# Mutating a minibinder against a Yarrowia RNase III domain protein

The target is an RNase III domain-containing protein from Yarrowia, possibly just one domain of it. Its site is mostly helical, with hydrophobic side chains lying among lysines and glutamates.

Target sequence: MFGRLFIRQLSYQQRRIPRSAILQGPVTLDVLAKDTIRPYGLAESKKDIDALKTSFSDSVSGLDDSLLLQVLTHKSYAGGLPSHNEKLAFVGRKFFPVSVLTSASGDHVKTLEELNFDLSGFAAKNGLEKLVYWNTKGLTNAQPSAKITSASVYALVGAILLKKGEKAAHEFAQKVVQQN

Starting 73-residue minibinder: GDEEEDDDDDEDSGDDRSGENRRYRRLLKKLLYKILVRSLDFSDREIDTIVDTFLRFIDRGNVDWEKVIRALQ

Structure prediction before any mutation:
Amino acid sequence: MFGRLFIRQLSYQQRRIPRSAILQGPVTLDVLAKDTIRPYGLAESKKDIDALKTSFSDSVSGLDDSLLLQVLTHKSYAGGLPSHNEKLAFVGRKFFPVSVLTSASGDHVKTLEELNFDLSGFAAKNGLEKLVYWNTKGLTNAQPSAKITSASVYALVGAILLKKGEKAAHEFAQKVVQQN
Amino acid sequence: GDEEEDDDDDEDSGDDRSGENRRYRRLLKKLLYKILVRSLDFSDREIDTIVDTFLRFIDRGNVDWEKVIRALQ
């Protein structure tokens, strides 16, 4: 694939940087340590990761903490340098309508637009608005957009699909449909 | 066969649907690969896993393949 492979390599390096290298040693400078209202990292974000586990318990059981943090991390956060949820959300956005179509709810689907779900309602009901990381542009009272919170739900669907399989992802997607 | 041509609900028709299902499955597999290769920086392993997982799920369901293919486009 002509130039695509080169672009994939660069994105791959940015997205696949190990947890310990997300904020490389130089980026742990005193500037980052001085005034970080909401610290970010596997240890630093433990409260947010644990809150996600509490909200979704058996649905996310078996998913490691780094993956759960990735689910909470929007591509706009920190210039996209940490492992973020764009790939996971893409997979979830493709799987979710398929899951709907294989359920009783799918029997009533008449148009493709009915499969384009805004999942921010589900995100709000489960407290995800307070857990996601995104570019707040320095504002302390910023709220994430519906697009950002919906992406985190789709990313969770994708994460469950890839780590726990289609059955678990389908079960979770059906919960999302019912509660959204 | 027992096929009713204007409705998805006739998915239990005999062997005529068998060949049609195999054709749609092939189209869906190609579509999934195309989508994943051209979308983001998925590895070959990730693409294979995603495609296999989708096809396993759809194979188990009584789903209208045409609707699924259109939903993915």

All structures and outcomes here are computed, and none has been checked by experiment. Each mutant is compared with the parent, the best design so far. Residues belong to the binder unless assigned to the target.

## 1. R38W

Problem: What happens when Arg38 in helix 2 becomes tryptophan?

Solution: The mutant underperforms in silico. Arg38 has no stable contact, whereas tryptophan reaches target Ser11, so the contacts leave the decline unexplained.

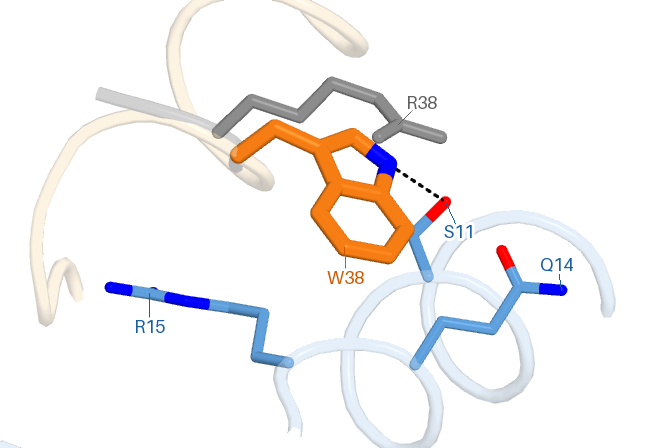
R38W near target Ser11, Gln14 and Arg15, with the old side chain gray, the new orange and target residues blue. These views use one predicted model apiece and draw its polar contacts as dashes; the description keeps to bonds found in a majority of the models.

## 2. L36I/E46Q/L72F

Problem: How do these mutations in helices 2, 3 and 4 fare together?

Solution: They underperform badly, leaving no reliable pose. In the parent, Leu36 touches target Phe90, Glu46 forms a salt bridge with target Lys87, and Leu72 meets target Lys94 and Val98. Lost charge or altered shape could be responsible.

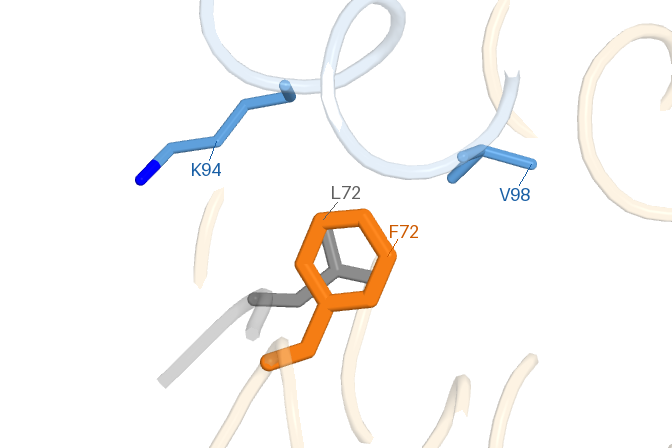
L72F with target Lys94 and Val98.

## 3. D41M/V63L/K67R

Problem: What follows from mutating two loop residues and Lys67 in helix 4?

Solution: The mutant roughly ties the parent, which stays. Met41 trades aspartate's salt bridge with target Lys87 for packing on target Glu86, Lys87 and Phe90, which Leu40 releases as the pose shifts. Leu63 keeps target Thr102 but loses Leu101, and Arg67 adds a hydrogen bond to target Gly106's backbone. Gains and losses may cancel.

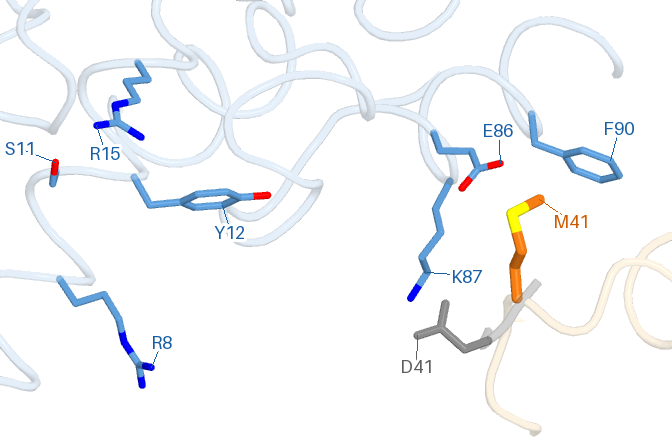
D41M with target Glu86, Lys87 and Phe90.

## 4. S39F

Problem: What does phenylalanine do in place of Ser39 in helix 2?

Solution: It underperforms the parent. Both residues touch target Phe90, so the ring gains no new partner and may simply crowd this spot.

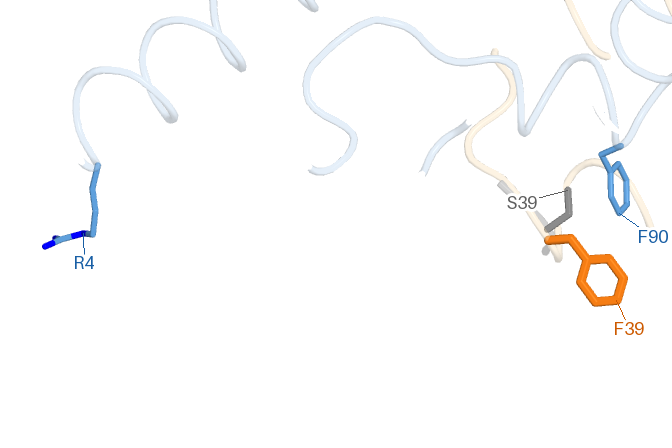
S39F with target Arg4 and Phe90.

## 5. I50A/F54A

Problem: What results from two alanines in helix 3?

Solution: The pair underperforms severely, with no dependable pose. The parent's Ile50 covers target Val91 and Leu162, while Phe54 lies against target Lys94, Phe95, Val98 and Leu161. Methyl groups probably leave this hydrophobic surface unfilled.

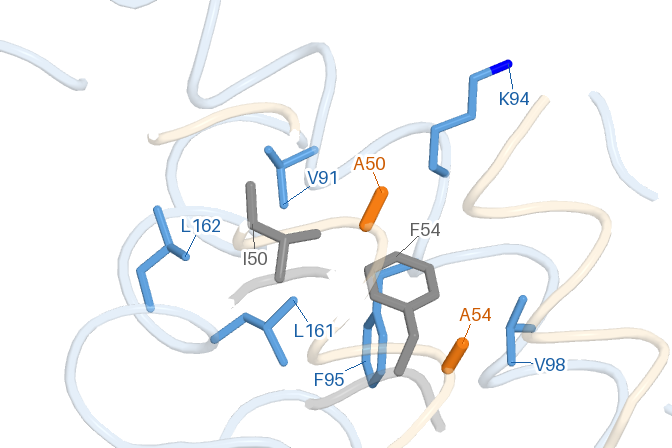
I50A/F54A overlaid on the parent's pose, with target Val91, Phe95, Leu161 and Leu162.

## 6. S39V/F42L

Problem: How do valine in helix 2 and leucine in the following loop compare?

Solution: They underperform by a wide margin, and placement becomes uncertain. Ser39 originally touches target Phe90, and Phe42 spans target Lys87, Phe90 and Val91. Valine may crowd, or leucine may cover less than the ring.

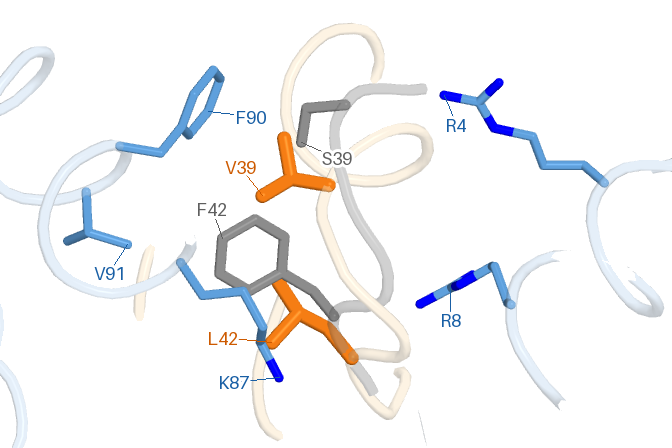
S39V/F42L overlaid on the parent's pose, with target Lys87, Phe90 and Val91.

## 7. F54M/R60L/A71S

Problem: What is the effect of these mutations in helices 3 and 4?

Solution: The mutant greatly underperforms and has no trustworthy pose. Arg60 and Ala71 only graze the target in the parent, so losing the well-packed Phe54 ring is the likeliest cause, though it is not isolated.

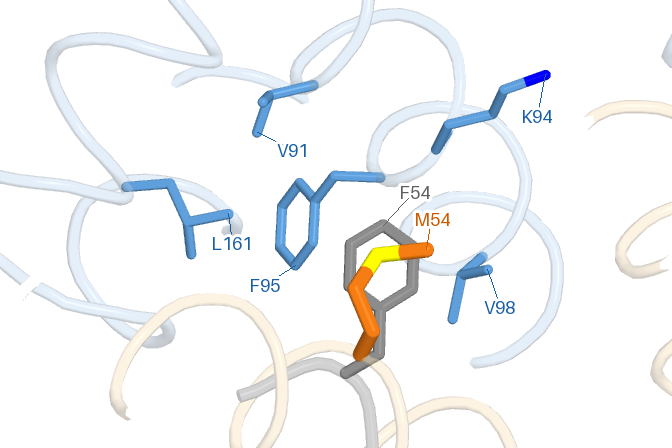
F54M with target Lys94, Phe95, Val98 and Leu161.

## 8. D41M/A71L

Problem: What happens with methionine at loop position 41 and leucine in helix 4?

Solution: This mutant outperforms in silico and becomes the parent. Met41 again gives up the salt bridge and takes over Leu40's packing on target Glu86, Lys87 and Phe90. Leu71 rests against target Leu101, Leu112 and Leu115, which alanine only brushes. Filling that hydrophobic space plausibly helps, but neither mutation is tested alone.

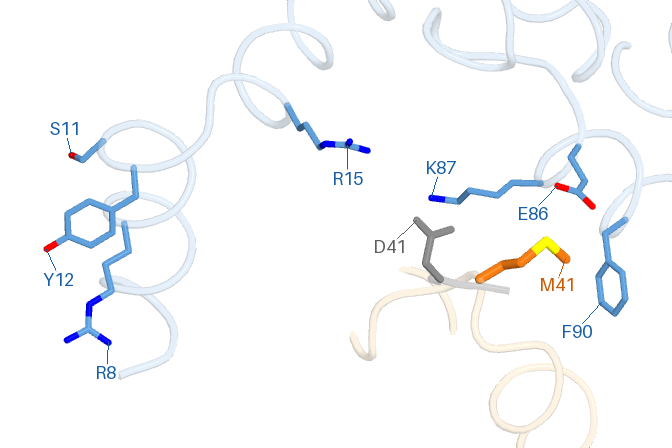
D41M with target Glu86, Lys87 and Phe90.

## 9. I35V/F54L/R60K

Problem: How do three conservative mutations in helices 2 and 3 fare?

Solution: They underperform heavily. Val35 still touches target Phe90, but Leu54 keeps only target Phe95, dropping Lys94 and Leu161. Lys60 loses arginine's salt bridge with target Glu166, and Val68 leaves target Val98. Similar chemistry apparently does not guarantee similar reach.

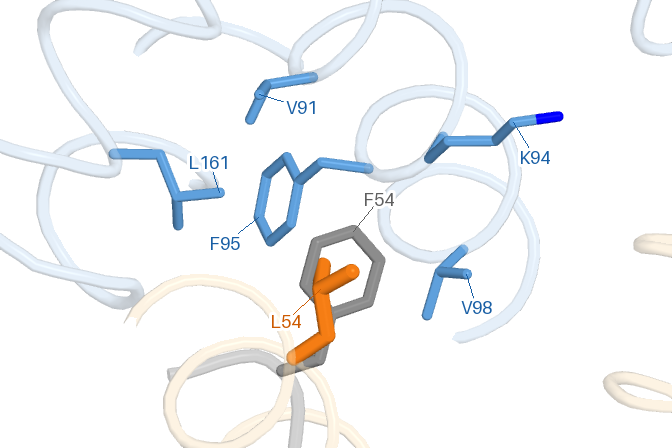
F54L with target Lys94, Phe95 and Leu161.

## 10. F42Y/E46Y

Problem: What do tyrosines do at loop position 42 and in helix 3?

Solution: The mutant underperforms sharply, without a credible pose. Tyr42 adds a hydroxyl to a ring that lies against target Phe90 and Val91 in the parent, and Tyr46 cannot replace glutamate's salt bridge with target Lys87. Either could hurt.

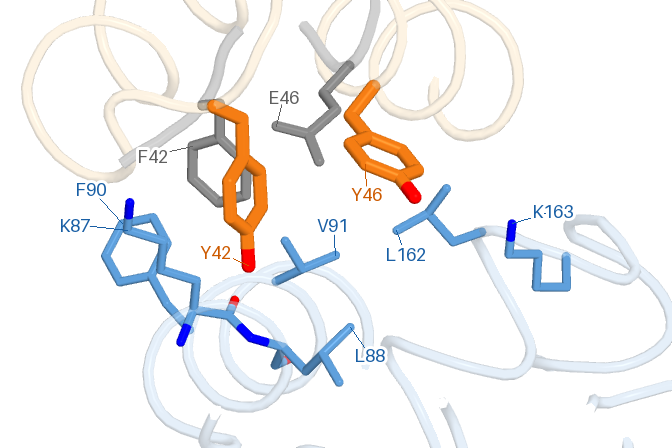
F42Y/E46Y with target Lys87, Phe90, Val91 and Leu162.

## 11. F54L/V68L

Problem: What follows from leucines in helices 3 and 4?

Solution: The pair falls far short of the parent in silico, with no reliable pose. Leu54 may again cover too little around target Phe95, while enlarging Val68 could crowd its partner, target Val98.

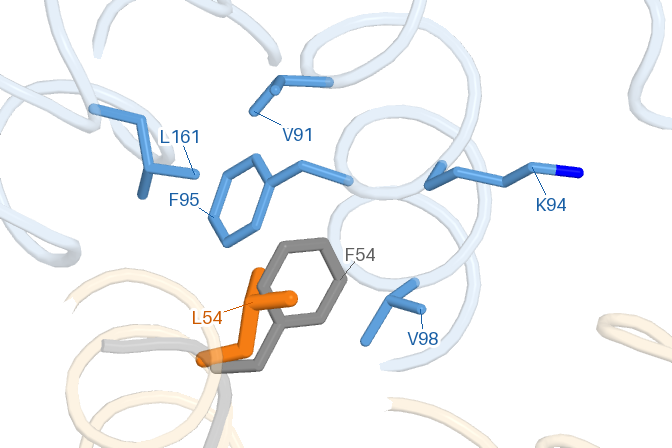
F54L overlaid on the parent's pose, with target Lys94, Phe95 and Leu161.

## 12. F57M

Problem: What happens when Phe57 in helix 3 becomes methionine?

Solution: This single mutation underperforms by a large margin. Methionine retains target Phe95, Thr102, Glu166 and His170 but loses Val98 and Ser99, and Leu71 slips off target Leu112. A flexible chain seems unable to fill the space of a flat ring.

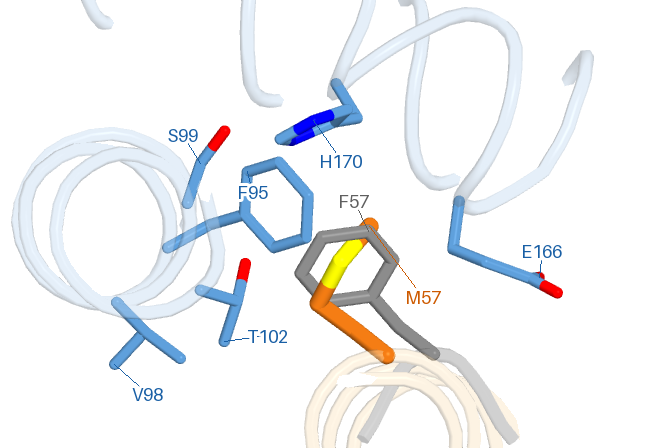
F57M with target Phe95, Val98, Ser99, Thr102, Glu166 and His170.

## 13. F57K

Problem: How does lysine fare at the same position?

Solution: It underperforms drastically, leaving the pose unresolved. Although target Glu166 is nearby, lysine removes the ring and would bring charge toward target Phe95 and Val98, probably a poor exchange.

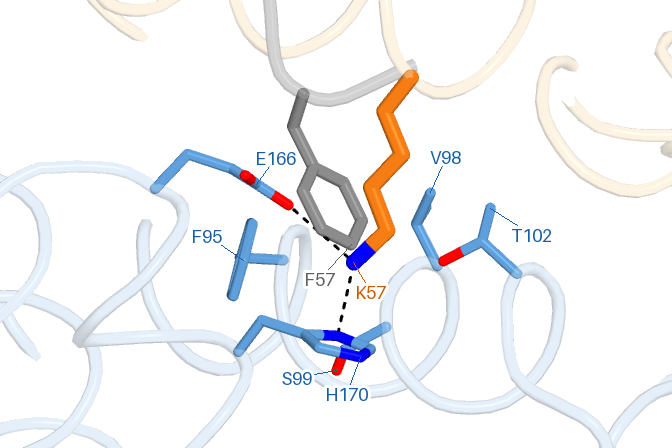
F57K with target Phe95, Val98 and Glu166.

## 14. F42K/E46Q/F57L

Problem: What results from combining these loop and helix 3 mutations?

Solution: The combination greatly underperforms, and no convincing pose emerges. It removes the rings facing target Phe90 and Phe95 along with the salt bridge to target Lys87, so the blame cannot be divided.

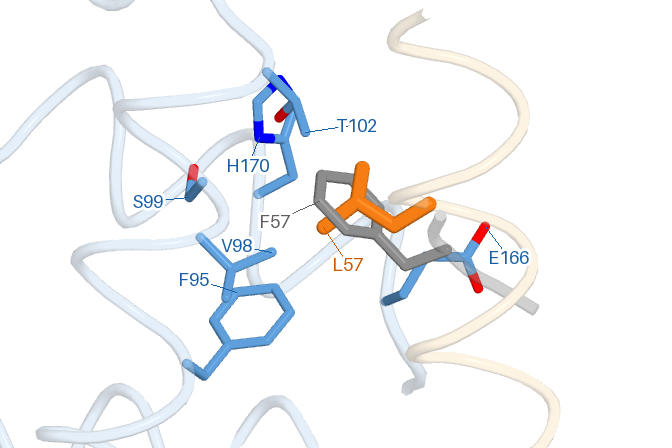
F57L with target Phe95, Val98 and Thr102.

## 15. F42D/F54I

Problem: How do aspartate in the loop and isoleucine in helix 3 compare?

Solution: They underperform badly, with placement uncertain. Asp42 could in principle pair with target Lys87, but suits target Phe90 and Val91 poorly. Branched Ile54 probably cannot reproduce the ring's fit against target Phe95.

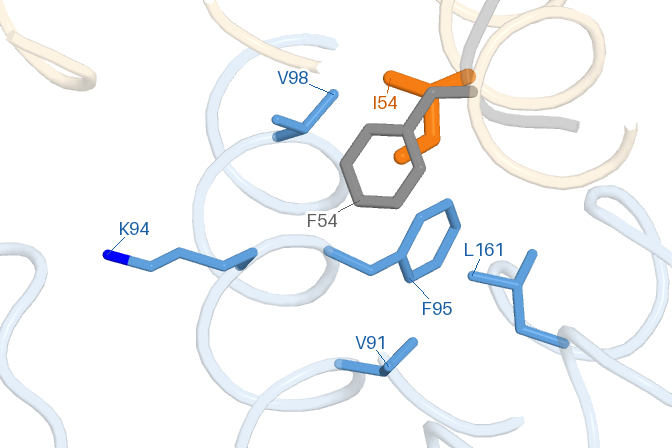
F42D/F54I, showing Ile54 with target Lys94, Phe95 and Leu161.

## 16. F57N

Problem: What does asparagine do at position 57?

Solution: The mutant underperforms severely. Asn57 merely grazes target Glu166, abandoning the ring's other partners. Arg56 loses its salt bridge with that glutamate, and Phe54 exchanges target Leu161 for Val98. The ring may therefore also hold helix 3 in position.

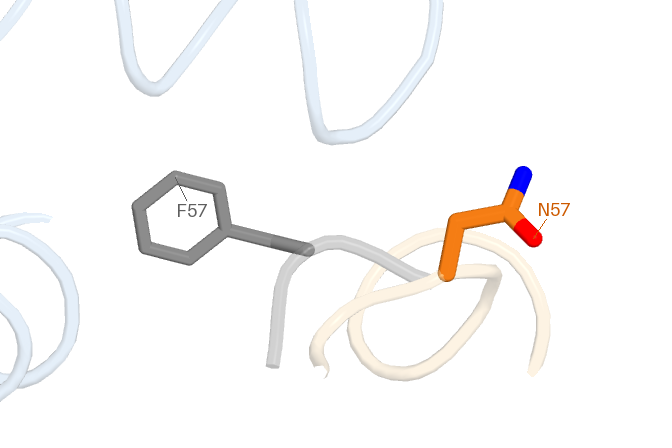
F57N with the parent overlaid on the mutant's pose and no target residues drawn.

## 17. T53N

Problem: What happens when Thr53 in helix 3 becomes asparagine?

Solution: Asparagine outperforms threonine in silico, and the mutant becomes the parent. Thr53 touches target Leu161 and Glu166, whereas Asn53 touches target Leu161 and Gly165 and hydrogen-bonds to Leu161's backbone. That bond probably explains the gain. Phe54 also picks up target Val98, although Arg60 approaches the like-charged target Lys167.

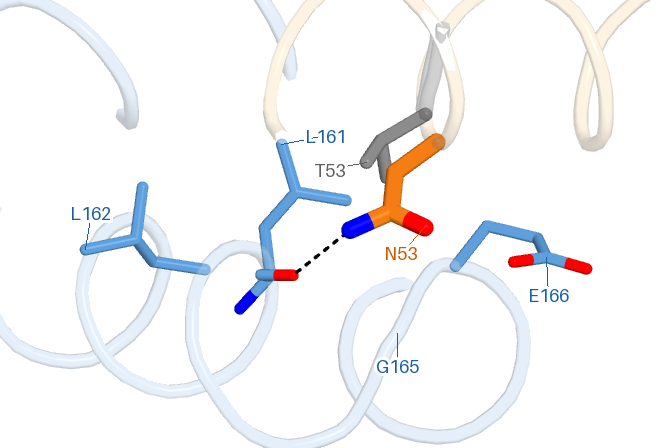
T53N with target Leu161, Leu162, Gly165 and Glu166.

## 18. I35Q/L40G/V63L

Problem: How do glutamine in helix 2 and two loop mutations fare?

Solution: The mutant outperforms the parent and replaces it. Ile35 touches target Phe90, while Gln35 instead packs and hydrogen-bonds with target Lys94. Neither leucine nor glycine at 40 makes stable contact, and position 63 keeps target Thr102. Leu72 gains target Val98 as Phe54 loses it. The hydrogen bond is a plausible, unisolated contributor.

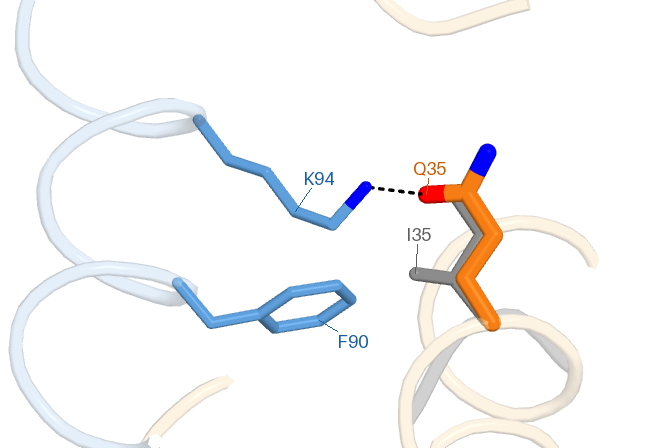
I35Q with target Phe90 and Lys94.

## What this target wants

The best design carries I35Q/L40G/D41M/T53N/V63L/A71L. It far outperforms the start in silico, with a confidently predicted interface.

Final sequence: GDEEEDDDDDEDSGDDRSGENRRYRRLLKKLLYKQLVRSGMFSDREIDTIVDNFLRFIDRGNLDWEKVIRLLQ

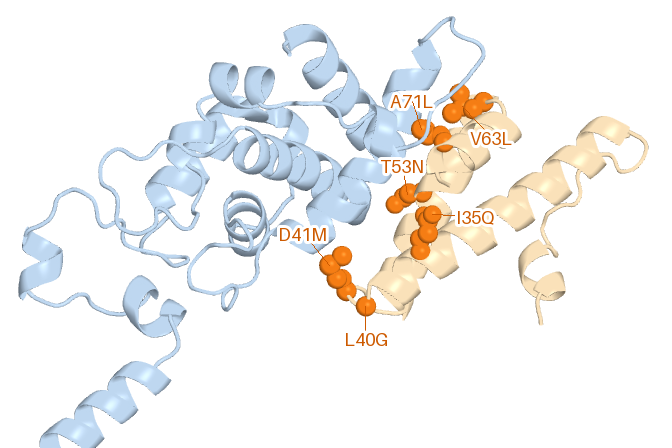
The final complex, target pale blue and binder pale orange, with side chains differing from the start as orange spheres.

The predictions favor a hydrophobic center built on phenylalanines. Phe57, between target Phe95, Val98 and His170, has the firmest support, since methionine, lysine and asparagine each greatly underperform alone. Phe54 against target Phe95 and Leu161, and Phe42 against target Phe90 and Val91, also appear important, though they are only replaced alongside other mutations. Aliphatic side chains extend this surface: Met41 by target Phe90, Ile50 by target Val91 and Leu162, and Leu71 and Leu72 around target Val98.

Around that center, the predictions favor polar residues with specific partners: Asn53 for target Leu161's backbone and, less certainly, Gln35 for target Lys94, Glu46 for target Lys87, and Arg56 and Arg60 for target Glu166. They argue against replacing the three rings with smaller, flexible or charged side chains, and against tryptophan at 38 or phenylalanine at 39.